# Fitting a Nanobody to a YgjP-like Metallopeptidase

A surface that mixes oily side chains with charged ones poses a double problem: a binder must cover the nonpolar atoms while leaving each nearby charge either water or a partner. This site, on a YgjP-like metallopeptidase domain-containing protein from Katanobacteria, sets methionines and a proline among acids and lysines on a mostly helical surface.

Target sequence: MLSRNDKPNREYARRIIENAVEALAGVHGLSYNRIAVRNQKTRLGSCSSKKNLNFNWQIVKFPEEHMKYVIKHELAHLVHQNHSKHFWDYVMMLDPDFKIHRRWIKENYRKFIK

Starting nanobody (VHH) sequence: QVQLVESGGGLVQPGGSLRLSCAASRSLSSFKRMGWYRQAPGKERESVASHFSSGNILYADSVKGRFTISRDNAKNTVYLQMNSLKPEDTAVYYCTTVLPGGVRSSWGQGTQVTVSS

Computed backbone of the complex, before any changes:
């Protein structure tokens, strides 16, 4: 549920997330259709089959390396739609420490995502 | 612990070739992944090539057809053959590994590759 007090924070978060996506996608030669920054409590991010990227605005509250992992995870879906072995190999290529970030998020996200 | 030692960097003209080597202190069969990353001044670190224990090999689009990753299990060494080098390939190149049970990746100290006329 969004409150009126979240609008300025969401716009700031959108700029941070968009810049990070652009930098990481650019470095890795990945293209996407568009980015949406939302307050969706069920997922931190998603990637549609049409290459539309979605992120929970609150991921900016994470330490930078963990936020970047959420972004890299969704960028990997631009190449591999399903969570196959090939997808996780690609994630590991983008971020060789991804298991650390995934574990941290599982253990800590409740402290940051309301 | 794993020690990784990169070598083979240097100065080369555009269109030239270099072969980077990464010697590991353990058998290559003990790694889930060995790969090459590079970082140019002021840029994010970029994955270049990965060789997985499954035999799967991945390349960055910017190097496909020009770079080849390979390995020599007897020498515990992974190679990066870099052909048709461009000024854009100028960077410090790092070797990295992931152990099957490891949580943190291991990195070498890097080797400089400079492509200029």
């Amino acid at each position: 549920m969004l409150s009126r007090n979240d609008k300025p924070n969401r716009e700031y978060a959108r700029r941070i997330i968009e810049n990070a996506v652009e930098a990481l996608a650019g470095v890795h030669g990945l293209s996407y259709n568009r980015i949406a920054v939302r307050n969706q409590k069920t997922r931190l991010g998603s990637c549609s089959s049409k290459k539309n990227l979605n992120f929970n605005w609150q991921i900016v509250k994470f330490p930078e390396e963990h936020m970047k992992y959420v972004i890299k995870h969704e960028l990997a879906h631009l190449v591999h739609q399903n969570h196959s072995k090939h997808f996780w190999d690609y994630v590991m290529m983008l971020d060789p420490d991804f298991k650390i970030h995934r574990r941290w998020i599982k253990e800590n996200y409740r402290k940051f995502i309301k | 612990q794993v020690q990784l030692v990169e070598s083979g960097g240097g100065l080369v003209q555009p269109g030239g070739s270099l072969r980077l080597s990464c010697a590991a202190s353990r058998s290559l069969s003990s790694f889930k992944r060995m790969g090459w990353y590079r970082q140019a001044p002021g840029k994010e670190r970029e994955s270049v090539a990965s060789h997985f224990s499954s035999g799967n090999i991945l390349y960055a689009d910017s190097v496909k057809g020009r770079f080849t990753i390979s390995r020599d299990n007897a020498k515990n060494t992974v190679y990066l053959q870099m052909n048709s080098l461009k000024p854009e390939d100028t960077a410090v190149y790092y070797c990295t590994t992931v152990l099957p049970g490891g949580v943190r990746s291991s990195w070498g100290q890097g080797t400089q590759v400079t492509v200029s006329s």

All structures and outcomes here are computed, with each verdict resting on a modelled interface rather than an experiment. Residues are numbered sequentially along each chain, without an antibody numbering scheme. Every mutation is in the binder, and each candidate is compared with the parent, the best design up to that point.

## 1. S50T and S105A

Q: What happens when S50T in CDR2 is paired with S105A in CDR3?

A: The pair is predicted to weaken binding greatly. In the parent, S50 grazes target M93, while S105 rests on target P96 and hydrogen bonds to target D97 through both backbone and side chain. The candidate has no reliable modelled pose. Losing the hydroxyl at 105 is a plausible cause, but the two mutations cannot be separated.

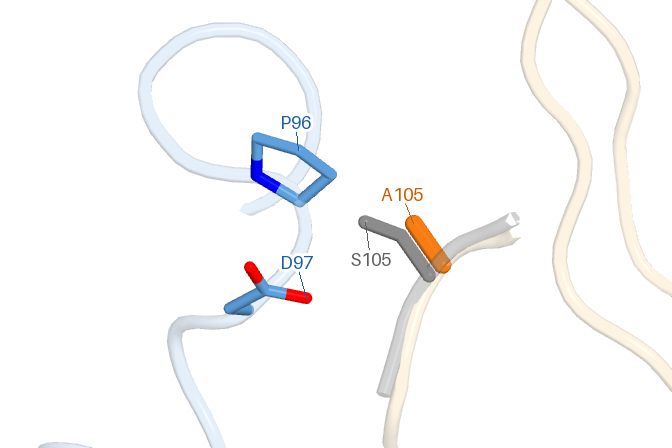
S105A beside target P96 and D97, with the old side chain gray, the new one orange and target residues blue. In every panel, a dashed line is a polar contact in that particular model; the text follows the consensus of the predictions, so the two can differ.

## 2. F52Y

Q: How does F52Y, which adds a hydroxyl in CDR2, fare?

A: This candidate is far less likely to bind, by the model. Binder F52 lies against target D89 and M92, and the tyrosine version cannot be placed with confidence. The site may lack room for a longer, more polar ring.

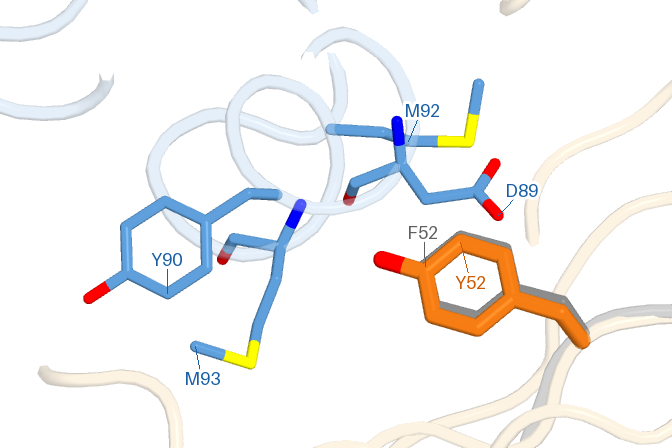
F52Y laid onto the parent's pose, with target D89, Y90, M92 and M93.

## 3. S105K

Q: What does S105K do in CDR3?

A: It is predicted to be severely damaging. Lysine could in principle pair with target D97, yet no convincing complex emerges. The small serine probably fits against target P96 and D97 in a way that a long side chain cannot.

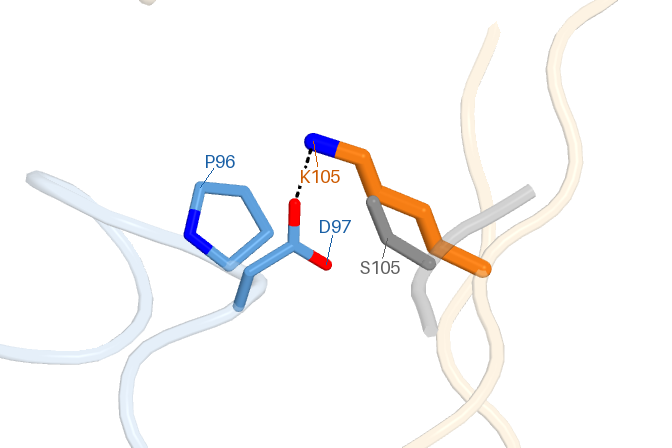
S105K with target P96 and D97.

## 4. V103G

Q: What follows from V103G, which removes a CDR3 side chain?

A: It is expected to enhance affinity, and this candidate becomes the parent. Valine packed against target I100, whereas glycine only skims target D97 and I100. Elsewhere, binder E44 gains contact with target L24. Glycine's flexibility may let the loop, and with it the whole binder, settle more comfortably.

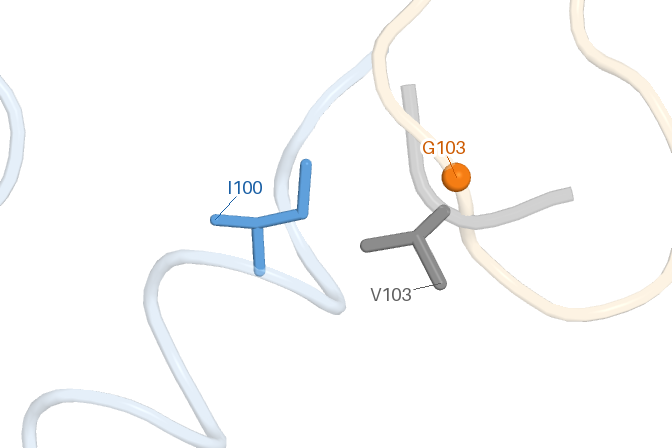
V103G next to target I100.

## 5. F52N and R104F

Q: How do F52N in CDR2 and R104F in CDR3 perform together?

A: They are computed to be highly unfavorable. The parent's R104 forms salt bridges with target E65 and D97, which phenylalanine cannot make, and asparagine offers target M92 less nonpolar surface than F52 does. Either loss could explain why no dependable pose is found.

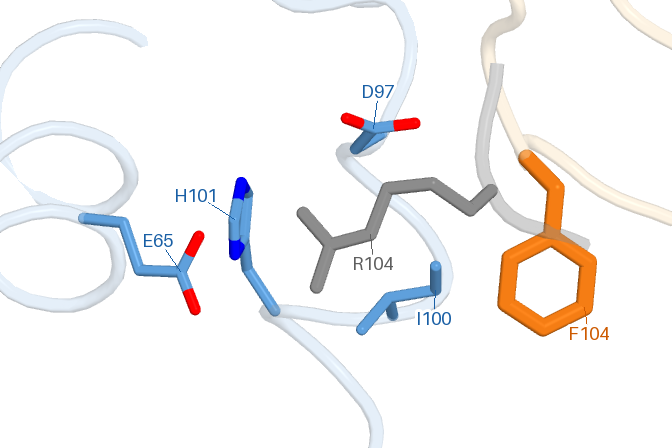
R104F superimposed on the parent's pose, with target E65, D97, I100 and H101.

## 6. F52R

Q: What is the effect of F52R, a new positive charge in CDR2?

A: Binding is predicted to weaken sharply. The ring that met target D89 and M92 is gone, and the model settles on no clear arrangement. Despite the nearby acid, this position seems to call for nonpolar packing.

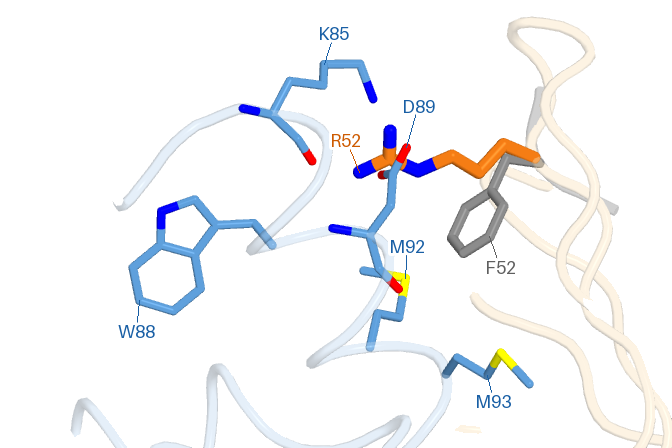
F52R laid onto the parent's pose, among target K85, W88, D89, M92 and M93.

## 7. K32E

Q: How does the charge reversal K32E in CDR1 turn out?

A: It is predicted to strengthen binding and joins V103G in the parent. Like the lysine before it, binder E32 leans on target M92, but it also forms a salt bridge with target K99. A possible repulsion has apparently become an attraction, with the packing preserved.

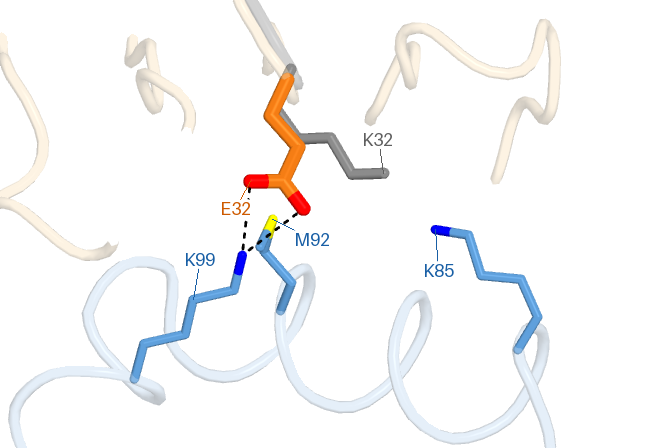
K32E with target K85, M92 and K99.

## 8. G102T

Q: What comes of G102T in CDR3?

A: It is expected to reduce affinity. Glycine brushes target K99, I100 and R103, and threonine makes only glancing contact with the first two. Binder S54 gains a hydrogen bond to target D89, but binder Y37 loses one to the target M92 backbone, and binder E44 leaves target A23 and L24. A stiffer loop may shift the whole binder.

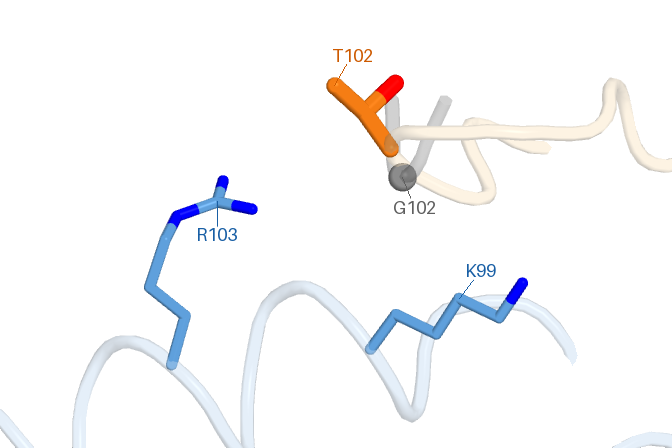
G102T near target K99 and R103.

## 9. R104I

Q: How does R104I in CDR3 compare with the parent?

A: By the model, it is much less likely to bind. Isoleucine keeps arginine's contact with target I100 but gives up the salt bridges to target E65 and D97, and binder E44 slips off target A23. This single mutation suggests that charge pairing is arginine's main contribution.

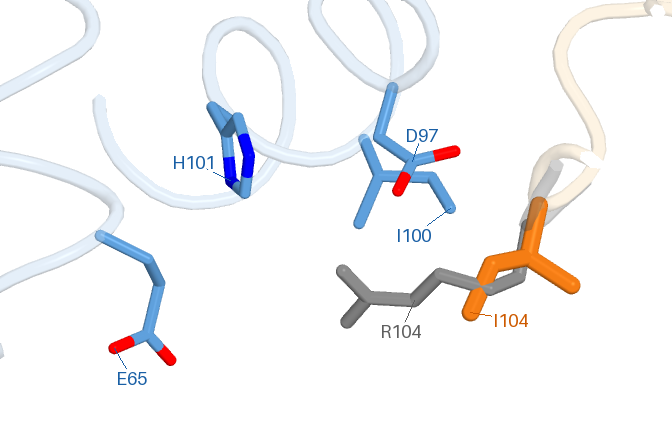
R104I with target E65, D97, I100 and H101.

## 10. F52L and R104N

Q: What results from combining F52L in CDR2 with R104N in CDR3?

A: The combination is predicted to be very damaging, and it yields no trustworthy pose. Leucine changes the surface facing target D89 and M92, while neutral asparagine cannot form salt bridges with target E65 and D97. Candidate 9 makes the lost arginine a reasonable suspect, leaving leucine's own effect unknown.

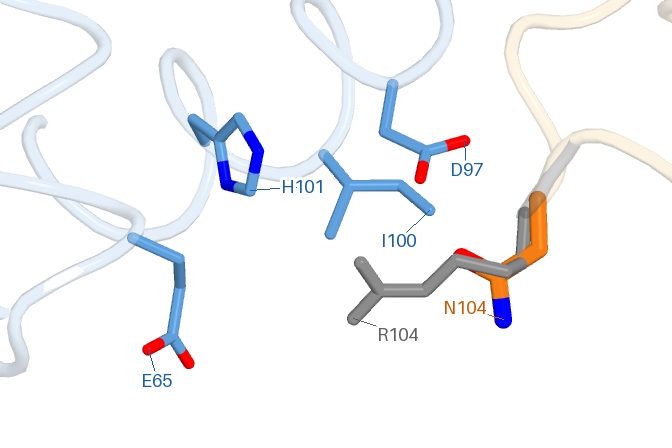
R104N with target E65, D97, I100 and H101.

## 11. R33K

Q: What does R33K do in CDR1?

A: It is predicted to be tolerated, with essentially no change, so the parent keeps R33. Both side chains rest against target M92. Binder W107 gains contact with target P96, while binder Y37 and S47 lose hydrogen bonds to the target backbone and binder E44 leaves target A23. Arginine's particular head group appears dispensable.

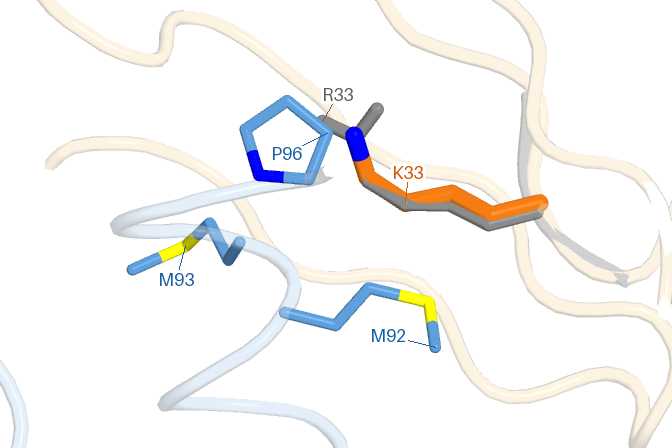
R33K beside target M92, M93 and P96.

## 12. E32F and F52V

Q: How does a candidate with E32F in CDR1 and F52V in CDR2 fare?

A: A large drop in affinity is expected. Phenylalanine cannot keep binder E32's salt bridge to target K99, and valine may be too short to reach target D89 and M92 as F52 does. With no credible pose and two mutations at once, neither can be singled out.

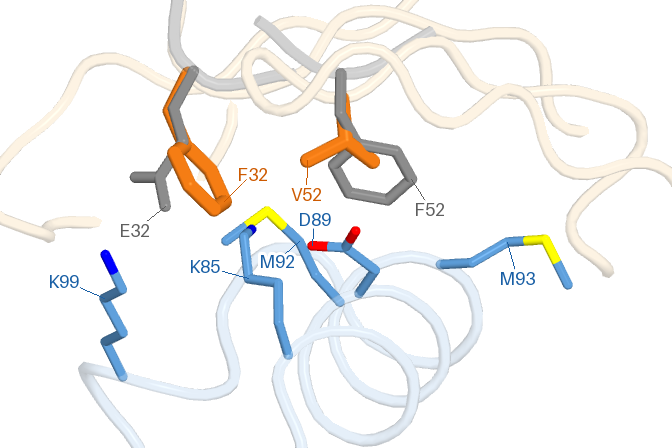
E32F and F52V overlaid on the parent's pose, with target K85, D89, M92, M93 and K99.

## 13. L58H

Q: What is the outcome of L58H in CDR2?

A: It is computed to be strongly unfavorable. Leucine touches target D89 and M93, whereas histidine meets target Y90 and M93. Binder N56 and W107 pick up contacts, but binder Y37 and S47 lose hydrogen bonds to the target backbone. Candidate 11 lost those same bonds without a predicted cost, so a poor fit of the polar ring is the likelier cause.

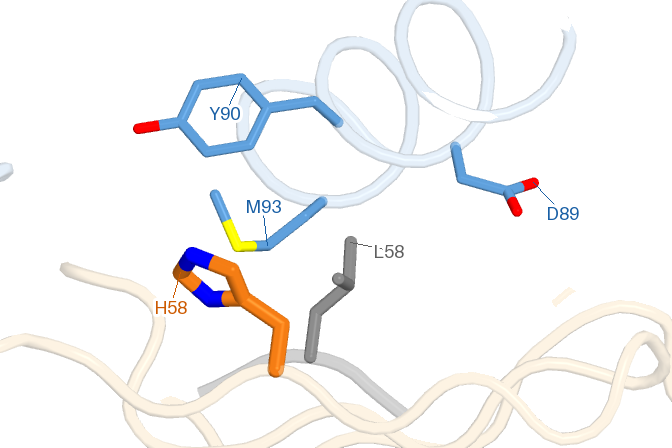
L58H with target D89, Y90 and M93.

## 14. R33M and G102S

Q: What happens with R33M in CDR1 plus G102S in CDR3?

A: Together they are predicted to weaken binding greatly. The parent's R33 contacts target M92 and its G102 sits at the edge of the interface, but the candidate has no reliable pose to compare. Candidate 8 suggests that replacing this glycine is costly, although neither mutation is isolated here.

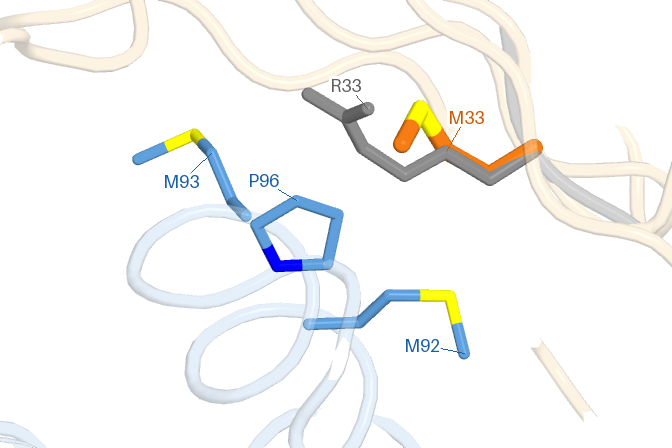
R33M laid onto the parent's pose, with target M92, M93 and P96.

## 15. R33M and F52L

Q: What happens with R33M in CDR1 plus F52L in CDR2?

A: This pair is predicted to be advantageous, and both mutations pass into the parent. Binder M33 keeps the contact with target M92 and extends it to target P96, while binder L52 covers target D89 and M92 as phenylalanine did. In the framework, K43 reaches target V27 and S47 hydrogen bonds to target H28, though Y37 loses its bond to the target M92 backbone.

Pliable nonpolar side chains plausibly suit this methionine-rich patch, but the credit belongs to the pair. In hindsight, R104N and G102S look like the liabilities in candidates 10 and 14.

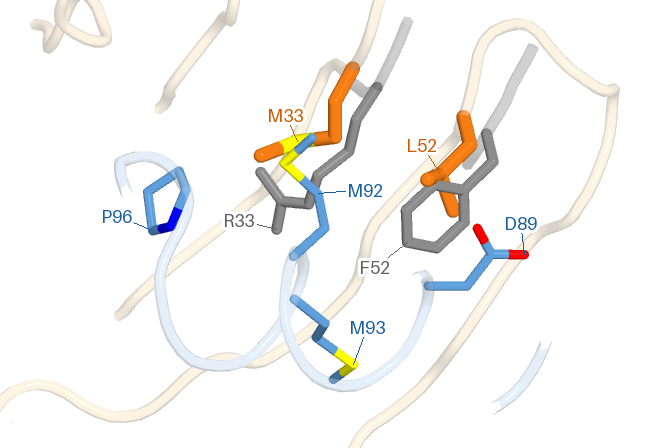
F52L and R33M with target D89, M92, M93 and P96.

## 16. N56Y

Q: How does N56Y in CDR2 affect the design?

A: The candidate is far less likely to bind, by the model. Asparagine hydrogen bonds to target D89, while tyrosine merely grazes target H86. The framework contacts with target V27 and H28 that candidate 15 gained also disappear, suggesting that the bulky ring unsettles the binder well beyond CDR2.

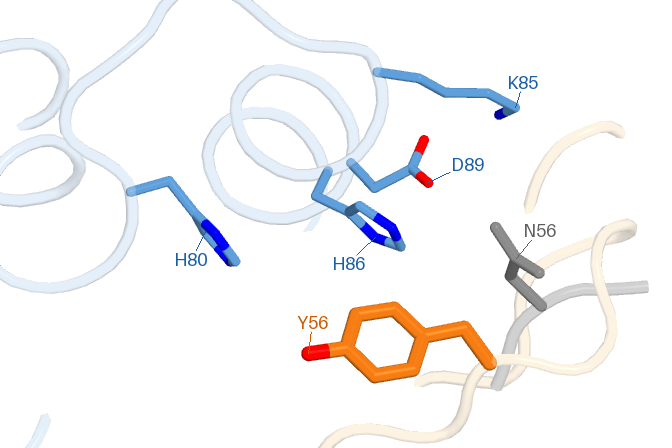
N56Y among target H80, K85, H86 and D89.

## 17. G103D

Q: What does G103D do in CDR3?

A: It is expected to reduce affinity substantially. Glycine lightly touches target D97 and I100, but aspartate finds no lasting partner. Binder R104 gains contact with target P96, while binder K43 and E44 lose packing on the target helix bearing A23, L24 and V27. Repulsion from target D97 or reduced loop flexibility could be responsible.

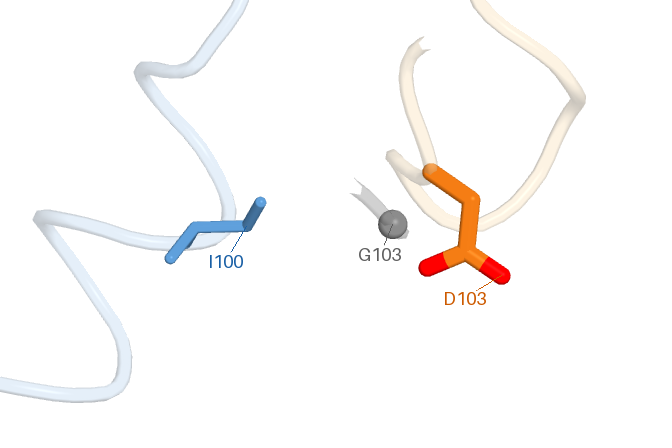
G103D with target I100.

## 18. V98W

Q: What is the effect of V98W in CDR3?

A: It is computed to be highly unfavorable. Binder V98 sits against target P96, and with tryptophan there the model finds no well-defined complex. The large ring probably crowds a spot that valine already fills.

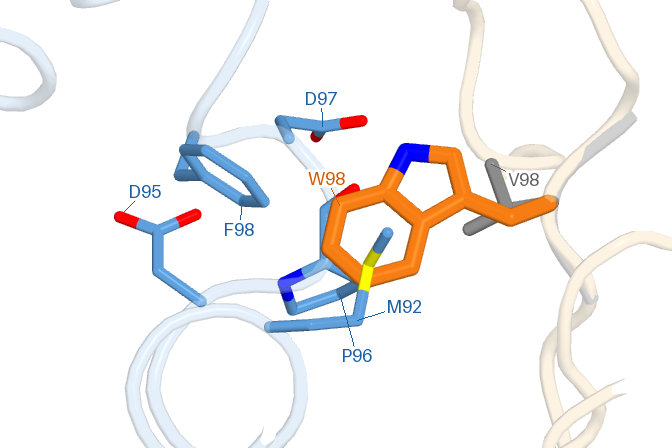
V98W superimposed on the parent's pose, with target M92, D95, P96, D97 and F98.

## What this target wants from a binder

The best design is candidate 15, which carries K32E, R33M, F52L and V103G. Its interface is modelled with confidence, and it is predicted to be far more likely to bind than the starting nanobody.

Final sequence: QVQLVESGGGLVQPGGSLRLSCAASRSLSSFEMMGWYRQAPGKERESVASHLSSGNILYADSVKGRFTISRDNAKNTVYLQMNSLKPEDTAVYYCTTVLPGGGRSSWGQGTQVTVSS

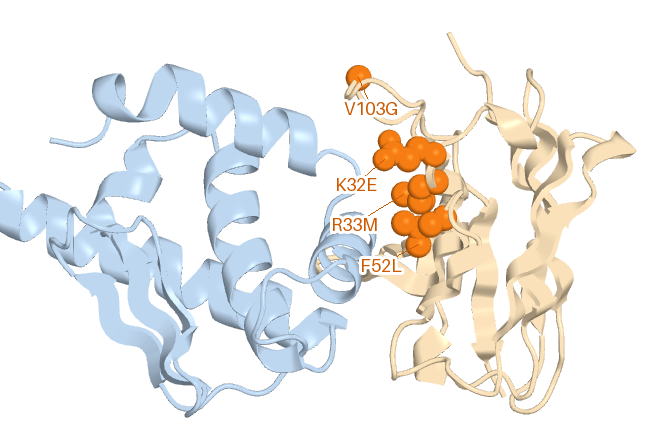
The final complex, with the target pale blue, the binder pale orange and the side chains that differ from the start as orange spheres.

The predictions favor moderately sized nonpolar side chains over target M92, M93 and P96, supplied by binder M33, L52, L58 and V98. Around that patch they favor matched charges, with binder E32 facing target K99 and binder R104 bridging target E65 and D97. Short hydrogen-bonding side chains suit the aspartates: binder N56 for target D89, and binder S105 for target D97. Glycine is the best of the residues tried at binder positions 102 and 103.

The modelled interface also draws on the framework, although no mutation tests it. Binder Y37 and S47 bond to the target M93 backbone, binder S47 also engages target H28, and binder E44 pairs with target K68.

The predictions argue against polar or charged replacements at binder positions 52 and 58, large rings at 56 and 98, lysine at 105, and removing the positive charge at 104. A nearby opposite charge is not enough to justify a charged mutation: the side chain seemingly must also preserve the packing and hydrogen bonds already there.